# Side-chain swaps in a nanobody against a Geomicrobium BsuPI domain protein

A methionine sits in a loop of the target, with a tryptophan, a tyrosine and a leucine close by. This greasy stretch belongs to an intracellular proteinase inhibitor BsuPI domain-containing protein from Geomicrobium, and the binder is a nanobody. Every structure and binding effect here is inferred by computation, not observed.

Target sequence: MLALKVNAVNEKKGVTVWVSVQNESEEVAELLFNTSQRISIAVYDDNQKRVYRSESEWMYLQVVEHVMLQANEEVVFQEKMPSSYFEEGHTYKGSVRLAVHTINDEKTLQQPQTFTFTRQELS

Starting nanobody: EVQLQASGGGFVQPGGSLRLSCAASGATFSADIMGWFRQAPGKEREFVSAIFVEDGSKHYYADSVKGRFTISRDNSKNTVYLQMNSLRAEDTATYYCAWASFYDEGRYRPYWGQGTQVTVSS

In silico complex, binder last:
């Protein structure tokens, strides 16, 4: 079982979403990614209008990569969202999921993890 | 201003072929990857194919088009092509070309062109 923890951090050039992925099972987890994308983020304003979506804003490398997580091992993924997507002082709701194709050769429906942040440029 | 215009779309019967082209016009433009995406009504834009500018032997296809579509470019020109063979009804979409430059690890910033309509119907 993979456990995800999500944190959104205001930074000078934007907002970075950090996703910690921990293998809480006793078996090795083999994560297969069909592209260079690791996480998929969607962000909505207070009118529920989508202002950011990873797949809409970026082109990814079309290469296959594997990430192996031993029992209790953790990997961290991140995505930086440039400041231009957000207004100073506004609060946003986001969702994030692993952009994984298979885990141990099985396709898995993933439930997105939700998070909230308020855009505040660093002083 | 850089403008990307995809052309070569049209109406074709299942099993037919079309060749799309996309060229840049206007200001000087630097790209690391050239690619094709498509969007059917009511669906999100999806990847079709991409090719590296510096190394044209590096090219990629969505699984749904492998063996039927071929991407290529003219090394002496800023032009990318998509040869589409054995077309099916599910290939019906607006096709967009995109030229993209490196942004950070694993991500490229795309510049989207105007689309060209491909309709596959009997």
């Amino acid at each position: 079982m993979l456990a995800l923890k999500v944190n959104a951090v205001n930074e000078k050039k934007g907002v970075t979403v950090w996703v910690s992925v921990q293998n809480e099972s006793e078996e090795v987890a083999e994560l297969l990614f069909n592209t260079s994308q690791r996480i998929s983020i969607a962000v909505y304003d207070d009118n529920q209008k989508r202002v950011y979506r990873s797949e809409s804003e970026w082109m990814y490398l079309q290469v296959v990569e594997h990430v192996m997580l031993q029992a209790n091992e953790e990997v961290v993924f991140q995505e930086k969202m440039p400041s231009s997507y957000f207004e100073e002082g506004h609060t946003y709701k986001g969702s994030v999921r692993l952009a994984v194709h298979t885990i141990n050769d099985e396709k898995t429906l993933q439930q997105p993890q939700t998070f909230t942040f308020t855009r505040q440029e660093l002083s | 201003e850089v403008q990307l215009q995809a052309s070569g779309g049209g109406f074709v019967q299942p099993g037919g072929s079309l060749r799309l082209s996309c060229a840049a016009s206007g200001a000087t433009f630097s790209a690391d990857i050239m690619g094709w995406f498509r969007q059917a009504p009511g669906k999100e834009r999806e990847f079709v194919s991409a090719i590296f500018v510096e190394d044209g032997s590096k090219h990629y296809y969505a699984d749904s088009v492998k063996g039927r579509f071929t991407i290529s470019r003219d090394n002496s020109k800023n032009t990318v092509y998509l040869q589409m063979n054995s077309l099916r009804a599910e290939d019906t979409a607006t096709y967009y070309c995109a030229w993209a430059s490196f942004y950070d690890e694993g991500r490229y910033r795309p510049y989207w062109g105007q689309g060209t309509q491909v309709t596959v119907s009997s």

Numbering runs sequentially along each chain, with no antibody scheme, and residues are the binder's unless assigned to the target. Each mutant is built on the running best, initially the starting nanobody, and compared with it.

## Leucine in place of Ala100

Ala100, in CDR3, rests against target Met59. What does leucine here do to the interaction? Nothing notable is predicted, and the swap is not kept. Leucine also meets the methionine, while contacts gained and lost elsewhere may cancel out.

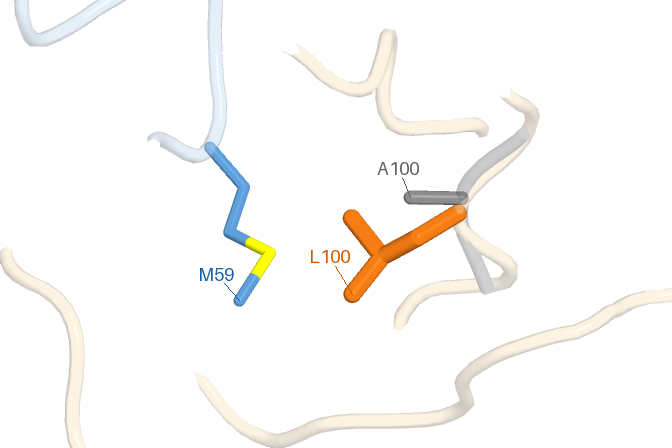
Leucine in place of Ala100 beside target Met59, with the old side chain gray, the new one orange and the target blue. The close-ups each come from a single predicted structure, whose polar contacts are dashed; the discussion ignores those that don't recur across predictions.

## Valine in place of Ile33, tryptophan in place of Tyr103

Ile33, in CDR1, touches target Met59, and Tyr103, in CDR3, touches target Trp58. Should we prioritize a mutant with valine and tryptophan at these respective positions? No, predicted binding falls sharply, and no reliable complex emerges. The shorter valine may leave a gap, or the larger ring may crowd its neighbor.

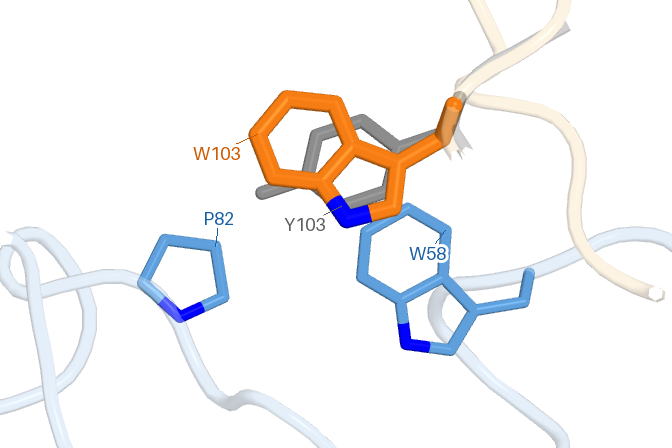
Tryptophan in place of Tyr103, with target Trp58 and Pro82.

## Tyrosine in place of Phe52

Phe52, in CDR2, leans on target Leu61. Does tyrosine, which adds a hydroxyl, do anything to binding? Not really: the prediction is neutral, and the running best stands. Tyrosine only grazes the leucine, suggesting that this ring contact contributes little.

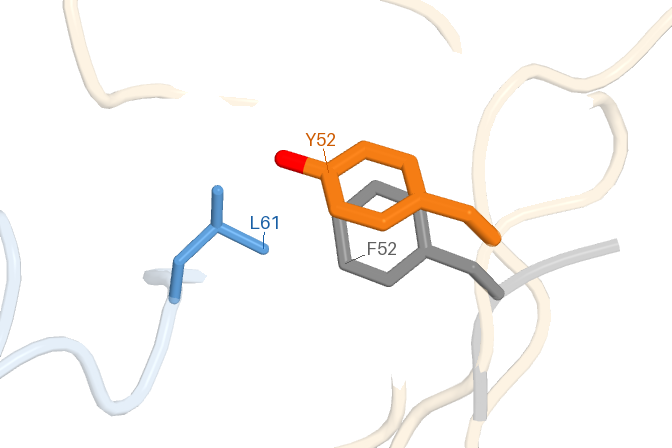
Tyrosine in place of Phe52, with target Leu61.

## Leucine in place of Gly106, proline in place of Tyr108

In CDR3, the backbone of Gly106 hydrogen-bonds to target Ser36. Tyr108 pairs backbone to backbone with target Met59 and lies against both it and target Leu61. Will a mutant with leucine at 106 and proline at 108 bind worse? Yes, much worse by prediction, with no dependable placement. Proline cannot donate a backbone hydrogen bond and leucine bends less freely than glycine, so either could upset the loop.

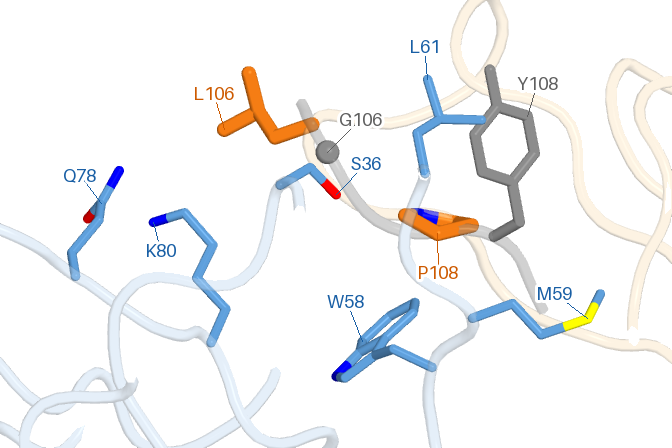
Leucine in place of Gly106 and proline in place of Tyr108, near target Ser36, Met59 and Leu61.

## Asparagine in place of Phe52

How would binding shift if the Phe52 ring, resting on target Leu61, gave way to a small, polar asparagine? It is predicted to strengthen, and this mutant becomes the running best.

Asn52 keeps the leucine contact, reaches target Gln62 and hydrogen-bonds to its backbone. Ile33 now also touches target Tyr60 and Leu61, and Glu105 meets target Gln78, though a few other contacts go. The amide probably satisfies a backbone group that phenylalanine cannot, and its small size may let the loops settle closer.

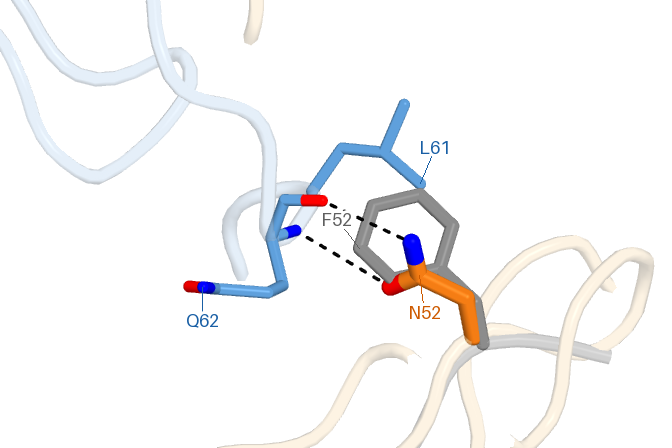
Asparagine in place of Phe52, with target Leu61 and Gln62 and the old binder overlaid on the new pose.

## Phenylalanine in place of Ala98

Ala98, at the base of CDR3, just brushes target Met59. What does a phenylalanine do to the interaction? It loosens it greatly in the model, and the swap is dropped. The ring does reach the methionine, but the binder shifts and Ile33 loses target Met59, Tyr60 and Leu61. Apparently there is too little room for it.

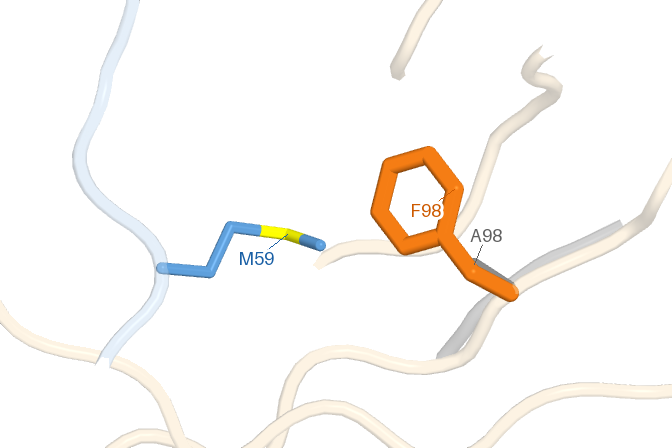
Phenylalanine in place of Ala98, with target Met59 and the old binder overlaid on the new pose.

## Aspartate in place of Arg107, isoleucine in place of Tyr108

Arg107, in CDR3, lies along target Trp58, forms a salt bridge with target Glu79 and hydrogen-bonds to the backbone of target Lys80. Tyr108 covers target Met59, Tyr60 and Leu61. Does a mutant with aspartate at 107 and isoleucine at 108 deserve priority? No, expected binding drops steeply, and the model cannot settle on a complex. Aspartate would face a like charge and isoleucine lacks the broad ring, but their effects cannot be separated.

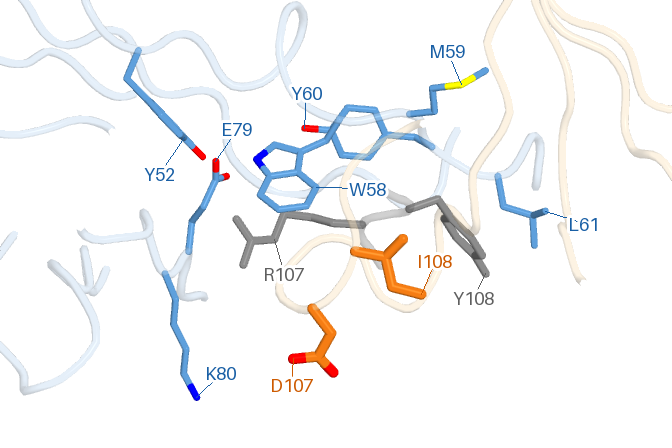
Aspartate in place of Arg107 and isoleucine in place of Tyr108, overlaid on the earlier pose near target Trp58, Met59 and Glu79.

## Tyrosine in place of Asp104, serine in place of Glu105

In CDR3, Asp104 skims target Lys80 and Glu105 hydrogen-bonds to target Gln78. Does putting tyrosine at 104 and serine at 105 affect binding at all? Yes, it is predicted to weaken it greatly, leaving the arrangement uncertain. Two negative charges disappear near a lysine, and serine may be too short to reach the glutamine.

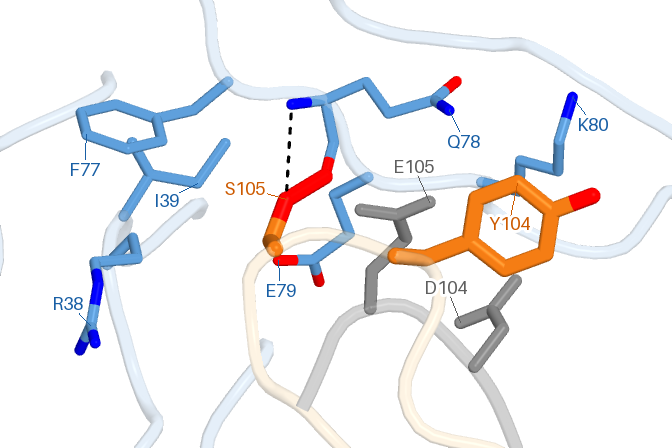
Tyrosine in place of Asp104 and serine in place of Glu105, near target Gln78 and Lys80.

## Methionine in place of Tyr103, glutamate in place of Gly106

Tyr103 contacts target Trp58, and Gly106 bonds through its backbone to target Ser36. Is a mutant with methionine at 103 and glutamate at 106 going to bind worse? Yes, far worse in the calculation, which finds no convincing fit. Lost ring-to-ring contact could be responsible, as could a side chain where the loop may need glycine.

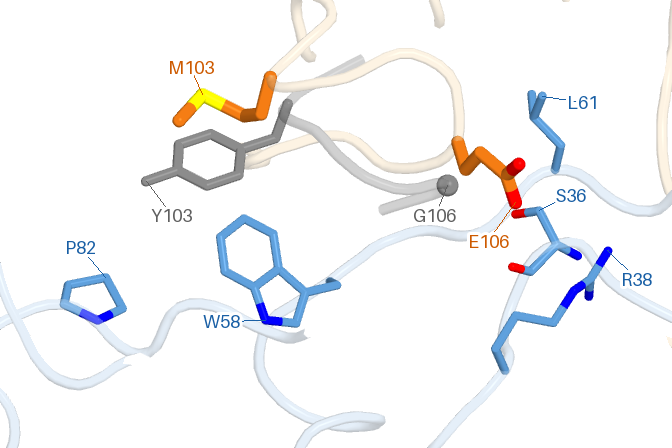
Methionine in place of Tyr103 and glutamate in place of Gly106, near target Ser36 and Trp58.

## Methionine in place of Ala98, tryptophan in place of Tyr108

Ala98 sits at the edge of target Met59, while Tyr108 spans target Met59 through Leu61. How would binding shift with methionine at 98 and tryptophan at 108? It is expected to weaken severely, and no trustworthy complex forms. Both swaps add bulk near the same target residue, so crowding is plausible.

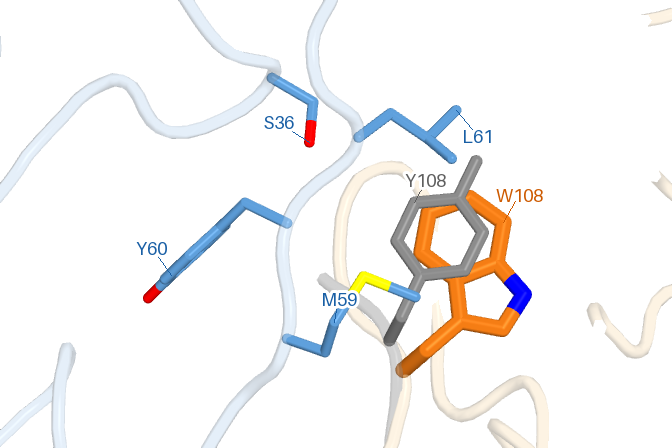
Tryptophan in place of Tyr108, with target Ser36, Met59, Tyr60 and Leu61.

## Phenylalanine in place of Asn52, lysine in place of Glu105

Asn52 hydrogen-bonds to the backbone of target Gln62, and Glu105 to target Gln78. What do phenylalanine at 52 and lysine at 105 do to the interaction? They are predicted to loosen it, so the running best stays. Phenylalanine touches only target Leu61, and lysine finds no lasting partner. Losing both hydrogen bonds may explain the decline.

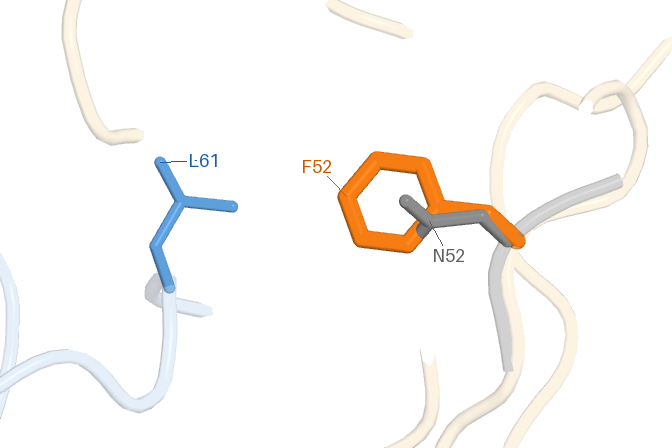
Phenylalanine in place of Asn52, with target Leu61 and the old binder overlaid on the new pose.

## Threonine in place of Ser101, tyrosine in place of Phe102

Neither Ser101 nor Phe102, both in CDR3, holds a steady contact with the target. Should we prioritize threonine at 101 with tyrosine at 102? Yes, predicted binding rises, and both swaps join the running best. The new residues make no lasting target contact either, so contacts do not explain the gain. One or both might steady the loop.

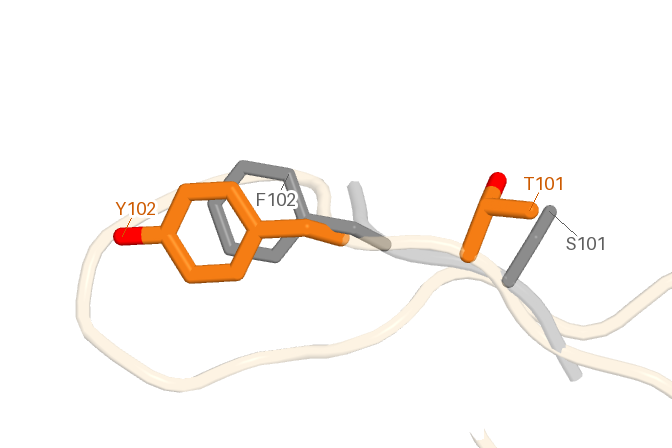
Threonine in place of Ser101 and tyrosine in place of Phe102, with no target residue near enough to draw.

## Phenylalanine in place of Asn52

Asn52 still touches target Leu61 and bonds to the backbone of target Gln62. Does phenylalanine alone do anything to binding now? Yes, it weakens it greatly in the prediction. The ring keeps the leucine but forfeits the hydrogen bond, and Ile33 loses target Tyr60 and Leu61. This largely reverses what asparagine brought, supporting the case for a small amide here.

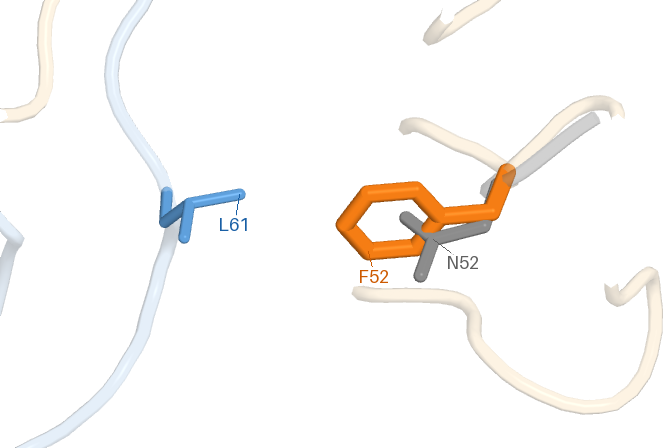
Phenylalanine in place of Asn52, beside target Leu61, with the old binder overlaid on the new pose.

## Proline in place of Ala31, glutamine in place of Glu105

Ala31, in CDR1, has no steady target contact, while Glu105 hydrogen-bonds to target Gln78. Will a mutant with proline at 31 and glutamine at 105 bind worse? Yes, it is predicted to, and it is set aside. Proline stays clear of the target, and glutamine touches target Gln78 without the hydrogen bond. Asn52 and framework Arg45 also lose polar links. The neutral amide may be a poorer partner, or proline may distort CDR1.

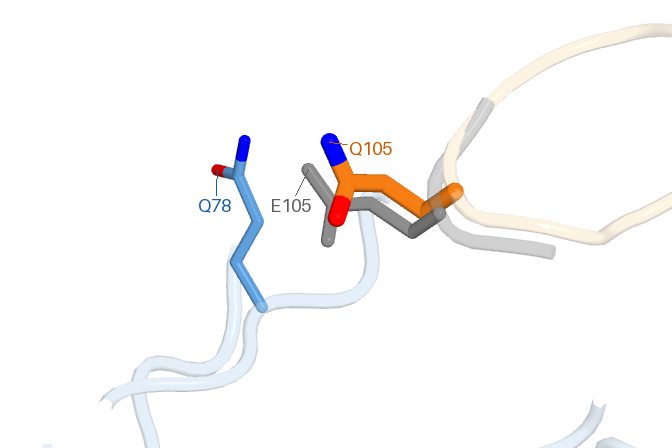
Glutamine in place of Glu105, with target Gln78.

## Phenylalanine in place of Ile33, histidine in place of Tyr108

Ile33 and Tyr108 both lie against target Met59, Tyr60 and Leu61. How would binding shift with phenylalanine at 33 and histidine at 108? It is predicted to weaken dramatically, with no credible docking. Phenylalanine may overfill its space, while the smaller, more polar histidine may cover this greasy patch poorly.

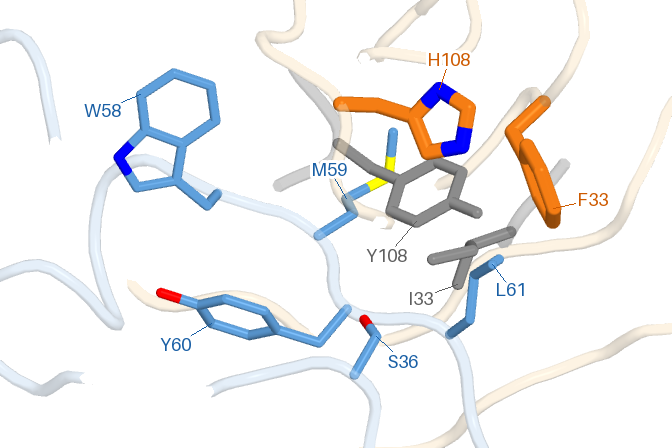
Phenylalanine in place of Ile33 and histidine in place of Tyr108, near target Met59, Tyr60 and Leu61.

## Tryptophan in place of Tyr108

Tyr108 pairs with the backbone of target Met59 and covers that residue and the next two. What does tryptophan alone do to the interaction? It loosens it greatly in the model, and tyrosine stays. The backbone bond survives, but the new ring misses target Tyr60, and Ile33 loses target Tyr60 and Leu61. Tyrosine's shape seems to suit this spot in a way a larger ring does not.

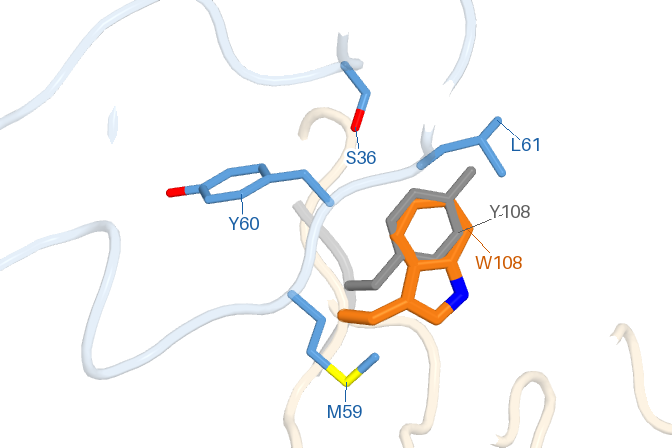
Tryptophan in place of Tyr108, beside target Ser36, Met59, Tyr60 and Leu61.

## What the target wants from a binder

The overall best carries Asn52, Thr101 and Tyr102. It is predicted to bind far better than the starting nanobody, with a confidently modelled interface.

Final nanobody: EVQLQASGGGFVQPGGSLRLSCAASGATFSADIMGWFRQAPGKEREFVSAINVEDGSKHYYADSVKGRFTISRDNSKNTVYLQMNSLRAEDTATYYCAWATYYDEGRYRPYWGQGTQVTVSS

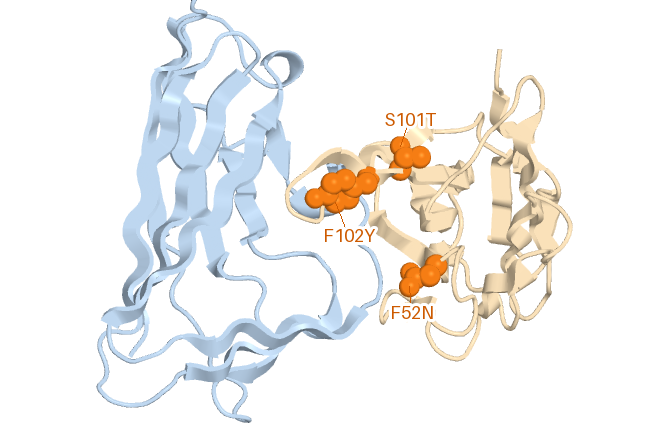
The final complex, with the target pale blue, the binder pale orange and the changed side chains as orange spheres.

The predictions favor a snug hydrophobic fit around target Met59, supplied by Ile33, Phe37, Ala98, Ala100, Tyr108 and Pro110. Position 100 tolerates leucine, but 98 appears to need a small side chain, and 108 does best with tyrosine among the residues tried.

Around that core, they favor a small amide at 52 for the backbone of target Gln62, and the Thr101 and Tyr102 pair, for reasons that remain unclear. They also support keeping Tyr103 on target Trp58, an acidic Glu105 at target Gln78, a flexible Gly106 by target Ser36 and a positive Arg107 opposite target Glu79, although these four are only ever changed alongside another residue.

The predictions argue against larger rings at 98 or 108, a return to phenylalanine at 52, and paired swaps that strip CDR3 of its hydrogen bonds or salt bridge.